The starting design is a 66-residue minibinder that rests its first and third helices against a DUF559 domain-containing protein from Xanthocytophaga.

Target: MDESNKLPFNPALQELTQYLRDFSSNAEIVLWNRIKDKQLGVDFSWQHPIGDFVFTFFCKEKRLAIEIESDAHTHPDAYFSSVQKQEALKDYNIRVIQLREEDIVKDVEKAVKLIKSSLT

Starting binder: GPPKRPMTKKDFYKVVKLVGRLVAEGLTPDLIFGKVIDMLEKDGVDTEPIKDKLKSIVELLYRLFQ

In silico complex, binder last:
Amino acid sequence: MDESNKLPFNPALQELTQYLRDFSSNAEIVLWNRIKDKQLGVDFSWQHPIGDFVFTFFCKEKRLAIEIESDAHTHPDAYFSSVQKQEALKDYNIRVIQLREEDIVKDVEKAVKLIKSSLT
Amino acid sequence: GPPKRPMTKKDFYKVVKLVGRLVAEGLTPDLIFGKVIDMLEKDGVDTEPIKDKLKSIVELLYRLFQ
Repeated sequence: MDESNKLPFNPALQELTQYLRDFSSNAEIVLWNRIKDKQLGVDFSWQHPIGDFVFTFFCKEKRLAIEIESDAHTHPDAYFSSVQKQEALKDYNIRVIQLREEDIVKDVEKAVKLIKSSLT
Repeated sequence: GPPKRPMTKKDFYKVVKLVGRLVAEGLTPDLIFGKVIDMLEKDGVDTEPIKDKLKSIVELLYRLFQ
């Protein structure tokens, strides 16, 4: 039984990603505007579902996911969620970059530079 | 009381995980919605402006996890 794939790319899951876009932060939008349209030489998708999780940005070609965390919150369940998410990403051979919302707002070019270094 | 904060994407993932678990445990949609609200409010989220949206999200997830 493959319980890790209960939410594949079905129409209802894509409908759920719109609600995640409704909760987008300014940092998410600012970063998207710098990575969209192959600006870094690869294609990123916005709110991309993989397994039971949706990632803020995903580059299929490099198997690289980008997650944005709010500095205002360290949630206890986020720690446990990170463990489960890491196990799912291991099954898909996907690397993740964790960026802080504050850092993106403060200096988006530094965030872009970090992303670029991870694409190589 | 402390100021309430808006719901984030991390909160959305917690909702997805909680609903999936509660559907597997056989809870009704009304009970699941109540537990979702309780979890979010305990975490300081201001649920009142998005209550109708949260209900829609729970109903969608309930159908997906059946």

The binder's Met7, Phe12, Ile57, Leu60 and Leu61 cover a largely hydrophobic patch formed by the target's Leu16, Tyr19, Leu20 and Phe23. Around it, binder Lys14 and Lys53 form salt bridges with target Asp77 and Asp22. All structures and changes in binding here are predicted, not measured. Each mutant is compared with its parent, the best design so far.

## Mutant 1: K14F

Will K14F let the binder engage the target more strongly?

Prediction: No, about as strongly. Lys14, in helix 1, hydrogen-bonds to target His75 and pairs with Asp77, whereas phenylalanine only grazes His75. Those polar contacts seem dispensable, perhaps because water competes for them. The parent stays.

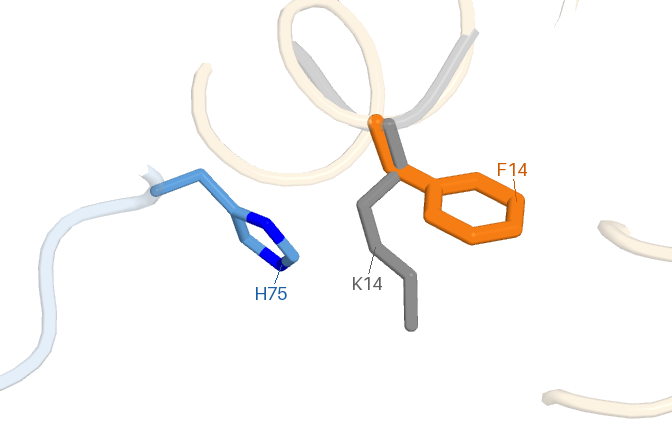
K14F beside target His75, with the old side chain in gray, the new one in orange and target residues in blue. Only one of the repeated predictions is pictured each time, with dashes for its possible hydrogen bonds; only those that persist from model to model count as bonds in the text.

## Mutant 2: I57V

Does I57V retain, exceed or fall short of the parent's binding?

Prediction: It falls short. Ile57, in helix 3, lies against target Tyr19 and Phe23. Valine is a methylene smaller and may fill that space less well, though the mutant's placement is too uncertain to tell. Ile57 stays.

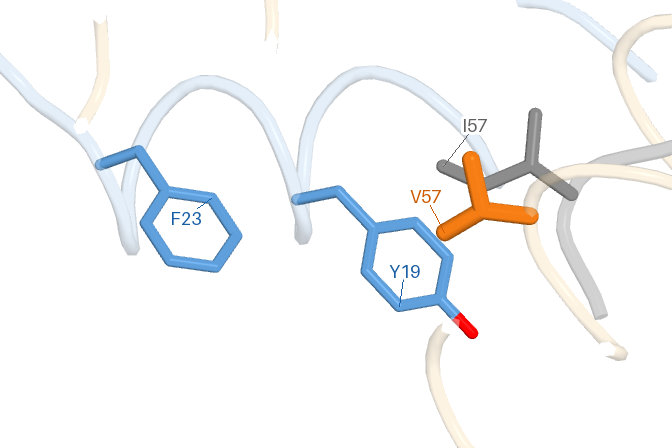
I57V with target Tyr19 and Phe23.

## Mutant 3: T8L

Is T8L expected to increase affinity for the target?

Prediction: No, essentially no change is expected. Threonine and leucine at this binder loop position both just brush target Phe23, so the added hydrophobic surface apparently finds little to cover. Thr8 stays.

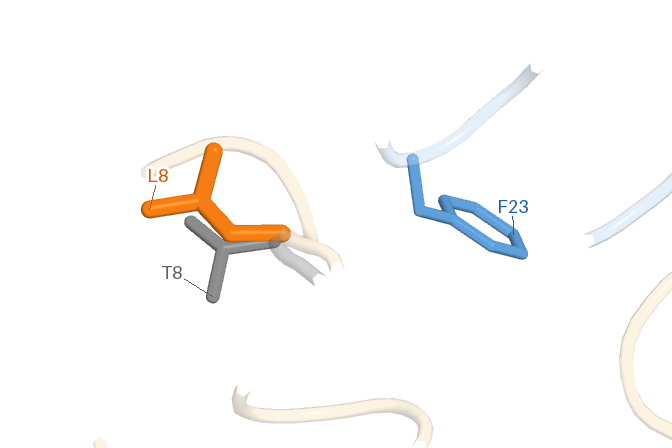
T8L near target Phe23.

## Mutant 4: M7I

A quick check on M7I: gain, loss or wash?

Prediction: Loss. Met7 reaches from the binder's loop to target Phe23, while the mutant has no reliable pose. Isoleucine is also hydrophobic, but its shorter, branched shape may fit the ring less well. Met7 stays.

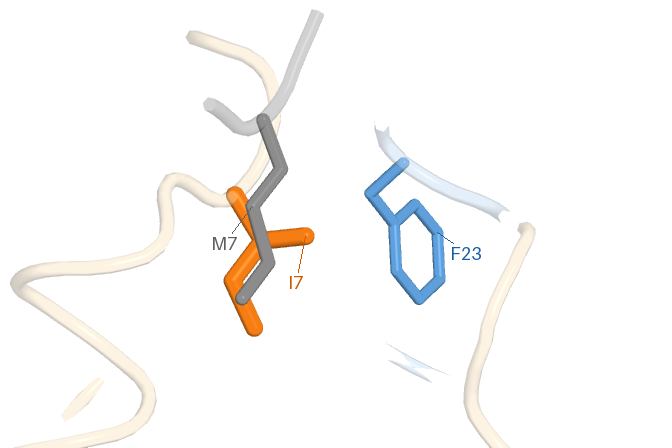
M7I with target Phe23.

## Mutant 5: K17F

If we make K17F, do we lose affinity?

Prediction: No, affinity is kept at about the parent's level. Neither side chain at this helix 1 position makes lasting contact with the target, which probably explains the indifference. The mutation is not adopted.

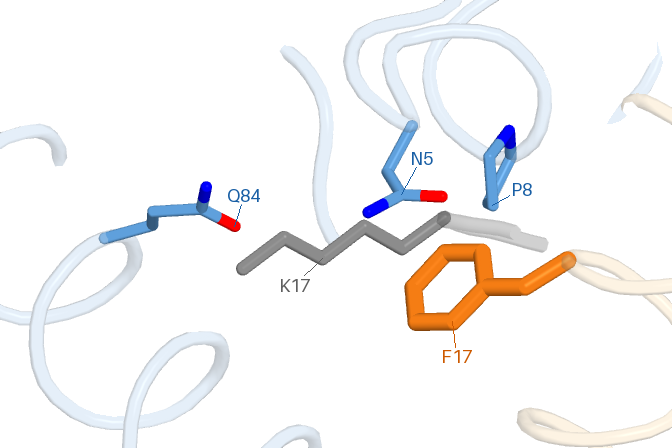
K17F with target Asn5, Pro8 and Gln84.

## Mutant 6: F12N

Will F12N give the binder a stronger hold on the target?

Prediction: No, a far weaker one. From helix 1, Phe12 nestles among target Leu16, Tyr19, Leu20 and Phe23. The mutant cannot be placed with confidence, but a small polar amide is a poor substitute for a ring in such nonpolar surroundings. Phe12 stays.

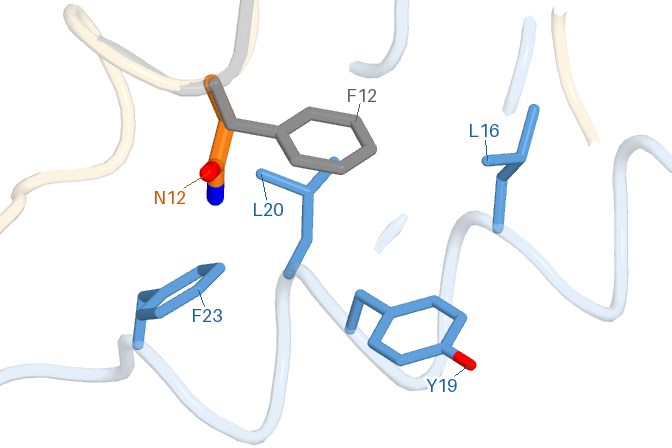
F12N, overlaid on the parent's pose, with target Leu16, Tyr19, Leu20 and Phe23.

## Mutant 7: K9R

Does K9R match, exceed or fall short of the parent's binding?

Prediction: It exceeds it by a wide margin. Lys9, in helix 1, leans on target Leu20 and hydrogen-bonds to target Thr56. Arginine gives up that bond but packs against both Leu20 and Phe23, hydrogen-bonds to their backbones and forms a salt bridge with Glu28. Its own backbone also bonds to that of Phe23.

The broad guanidinium group can serve several acceptors at once, which likely accounts for the gain. K9R becomes the parent.

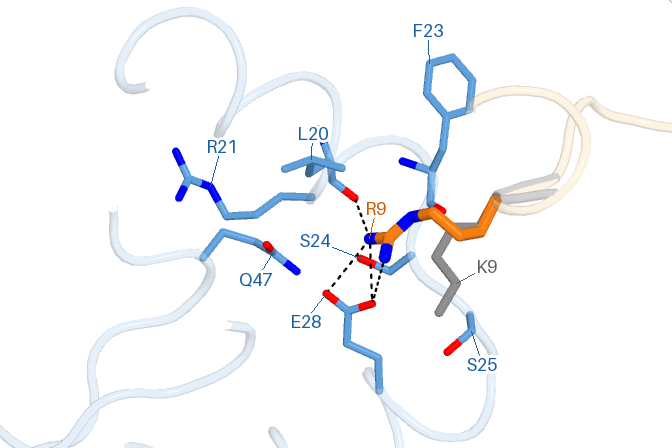
K9R among target residues including Leu20, Phe23 and Glu28.

## Mutant 8: K51R

Should we expect K51R to raise affinity?

Prediction: No, it should stay about level. Position 51, in helix 3, has no persistent target contact as lysine or arginine, so the guanidinium appears to have no partner here. The parent, carrying K9R, stays.

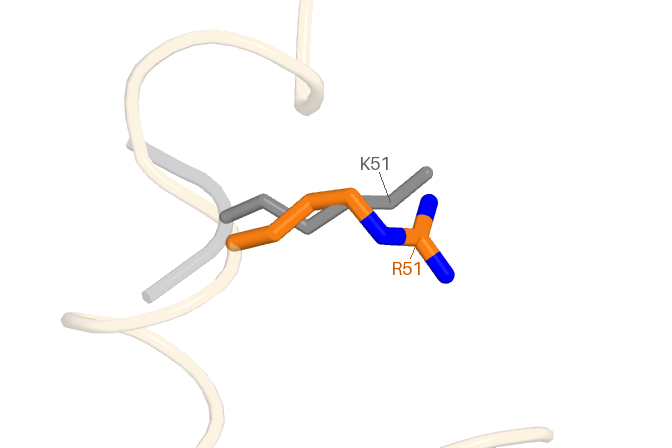
K51R, with no target residue close enough to be drawn.

## Mutant 9: L61E

Is L61E a gain, a loss or a wash?

Prediction: A large loss. Leu61, in helix 3, rests on target Leu16, and the mutant yields no dependable pose. Glutamate would have to shed water from its charge to sit against that hydrocarbon, a plausible cause. Leu61 stays.

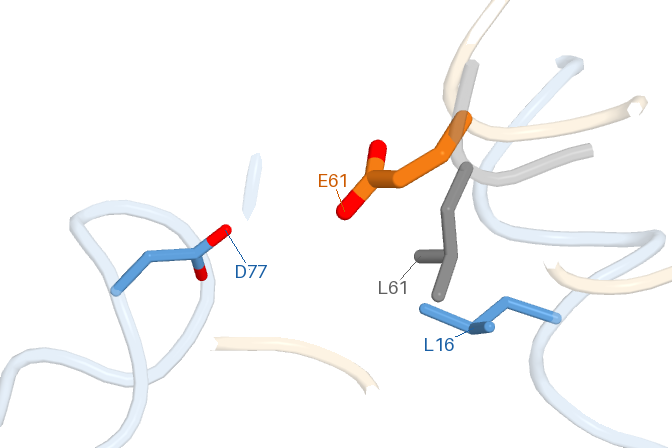
L61E, overlaid on the parent's pose, with target Leu16 and Asp77.

## Mutant 10: L61F

If we make L61F, do we lose affinity?

Prediction: No, we gain it. Phenylalanine keeps leucine's contact with target Leu16 and also reaches target Phe80, while binder Lys10 settles against target Thr74. Taken with L61E, this suggests a nonpolar site with room for a ring. L61F joins K9R in the parent.

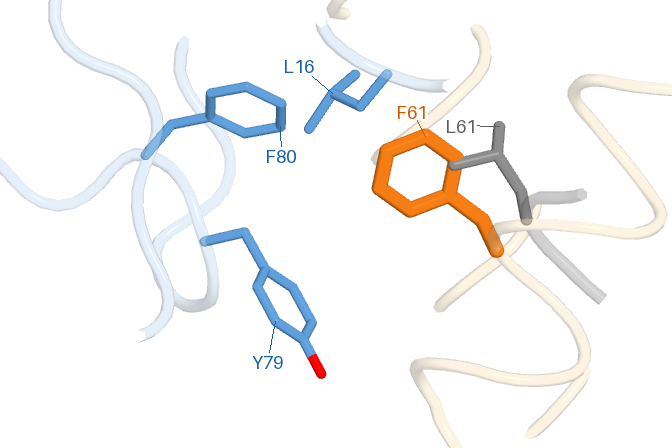
L61F with target Leu16, Tyr79 and Phe80.

## Mutant 11: M7Q

Will M7Q let the binder engage the target more strongly?

Prediction: No, far less strongly. Glutamine fails to keep methionine's contact with target Phe23. Binder Arg9 also stops packing on that ring and Lys10 leaves target Thr74, although contacts form elsewhere, including binder Phe12 with target Phe80.

Isoleucine is hydrophobic and glutamine is long and flexible, yet both fare worse, so the position seems to need these qualities together. Met7 stays.

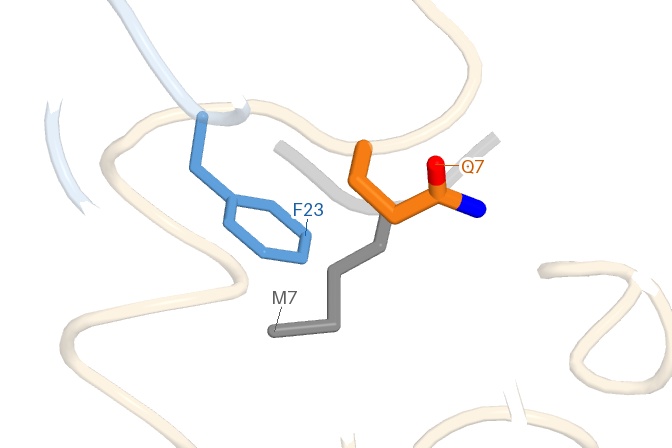
M7Q near target Phe23.

## Mutant 12: R9Y

Does R9Y retain, exceed or fall short of the parent's binding?

Prediction: It falls far short. Tyrosine touches target Phe23, Ser24, Ser25 and Ala72 and hydrogen-bonds to Glu101, but loses arginine's backbone bonds and its bridge to Glu28. Binder Phe12 also parts from target Leu16, and binder Tyr13 from target Pro76.

Since lysine is charged and tyrosine is large, arginine's advantage probably lies in its particular bonding geometry. Arg9 stays.

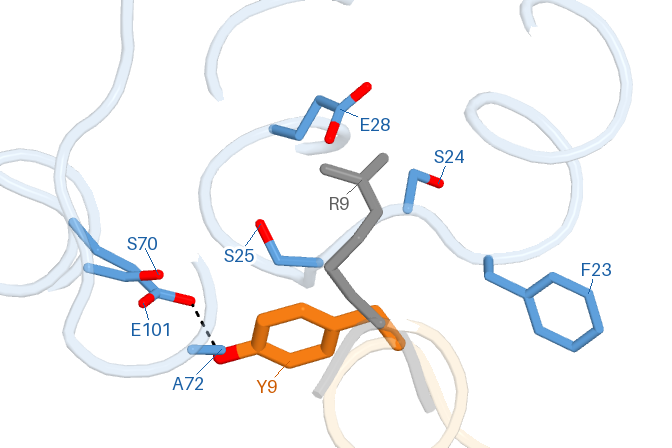
R9Y among target residues including Phe23, Ser24, Ser25, Glu28 and Glu101.

## Mutant 13: I57A

Is I57A expected to increase affinity?

Prediction: No, a large decrease is expected. Alanine still touches target Tyr19, as isoleucine does in this parent, and adds a hydrogen bond through its backbone. However, binder Lys10 and Tyr13 lose touch with target Thr74 and His75, respectively. Together with I57V, this suggests that bulk here helps seat the binder. Ile57 stays.

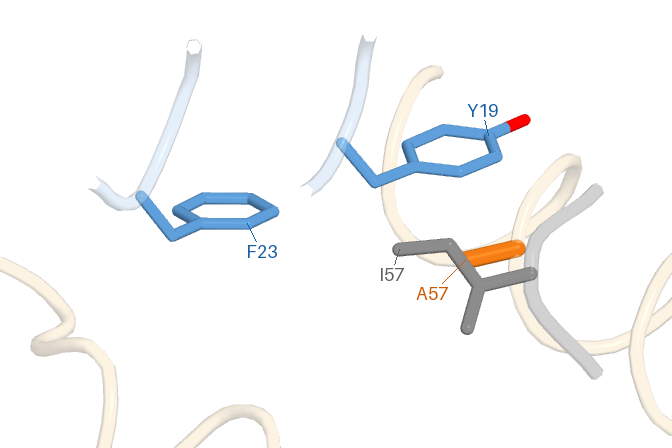
I57A with target Tyr19 and Phe23.

## Mutant 14: S56M

And S56M: gain, loss or wash?

Prediction: A large loss. Ser56, in helix 3, only skims target Glu15 and Tyr19. Methionine may crowd that edge, but without a trustworthy mutant pose the contacts cannot explain the result. Ser56 stays.

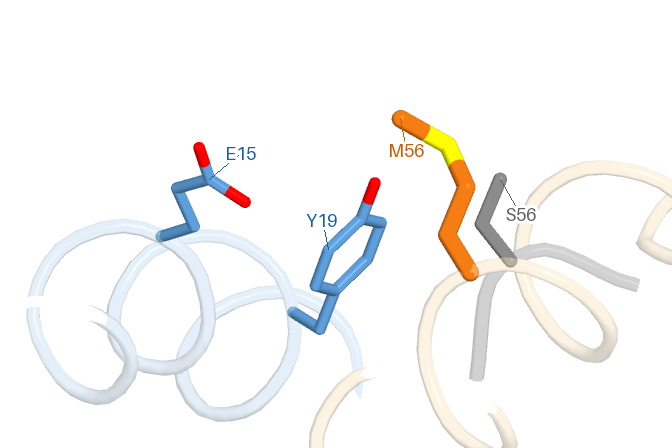
S56M with target Glu15 and Tyr19.

## Mutant 15: V16M

Do we give up affinity by making V16M?

Prediction: Yes, affinity falls. In this parent, binder Val16 in helix 1 sits against target Pro76 and Phe80. Methionine holds neither, and binder Tyr13 slips off target His75 and Pro76, although binder Ile57 regains target Phe23. A compact side chain seems to suit this loop better. Val16 stays.

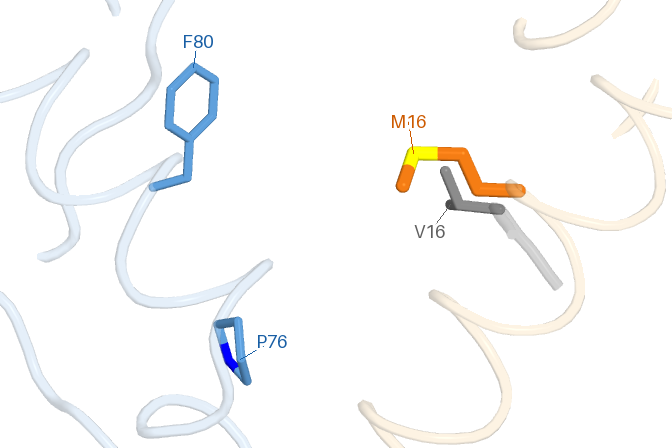
V16M with target Pro76 and Phe80.

## Mutant 16: K53V

Will K53V make the binder engage the target more strongly?

Prediction: No, much less strongly. Lys53, in helix 3, lays its hydrocarbon stem along target Tyr19 and Phe23 and pairs its charge with Asp22. The mutant's pose is unresolved, but valine lacks both reach and charge, and either could matter. Lys53 stays.

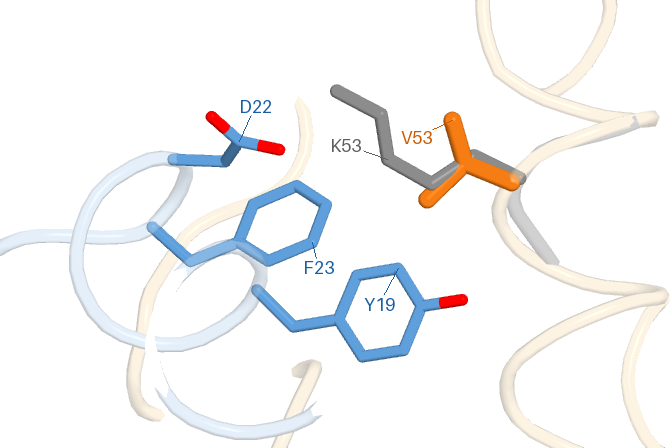
K53V, overlaid on the parent's pose, with target Tyr19, Asp22 and Phe23.

## What the target wants

The best design carries K9R and L61F. It is predicted to bind far better than the starting design, with a confidently modelled interface.

Final binder: GPPKRPMTRKDFYKVVKLVGRLVAEGLTPDLIFGKVIDMLEKDGVDTEPIKDKLKSIVELFYRLFQ

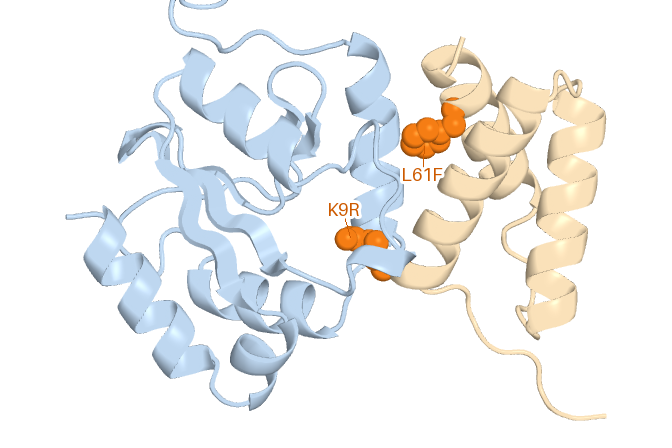
The final complex, with the target in pale blue, the binder in pale orange and the mutated side chains as orange spheres.

The predictions favor close-fitting nonpolar side chains over the target's Leu16, Tyr19, Leu20 and Phe23. On the binder, that means an aromatic ring at 12, flexible methionine at 7 and the full bulk of isoleucine at 57. Phenylalanine at 61 extends this cover to target Phe80, which compact binder Val16 also touches. Binder Tyr13, Leu60, Leu64 and Phe65 add packing, though none is tested by mutation.

At the rim, the predictions favor long, positively charged side chains that both pack and pair: binder Arg9 with the target's backbone and Glu28, and binder Lys53 with target Asp22.

They disfavor polar replacements at binder positions 7, 12 and 61, branching at 7, tyrosine at 9, shorter side chains at 53 and 57, and methionine at 16 or 56. The mutations tried at 8, 14, 17 and 51 make little predicted difference, so an added hydrophobic group or arginine appears to help only where the target offers a matching partner.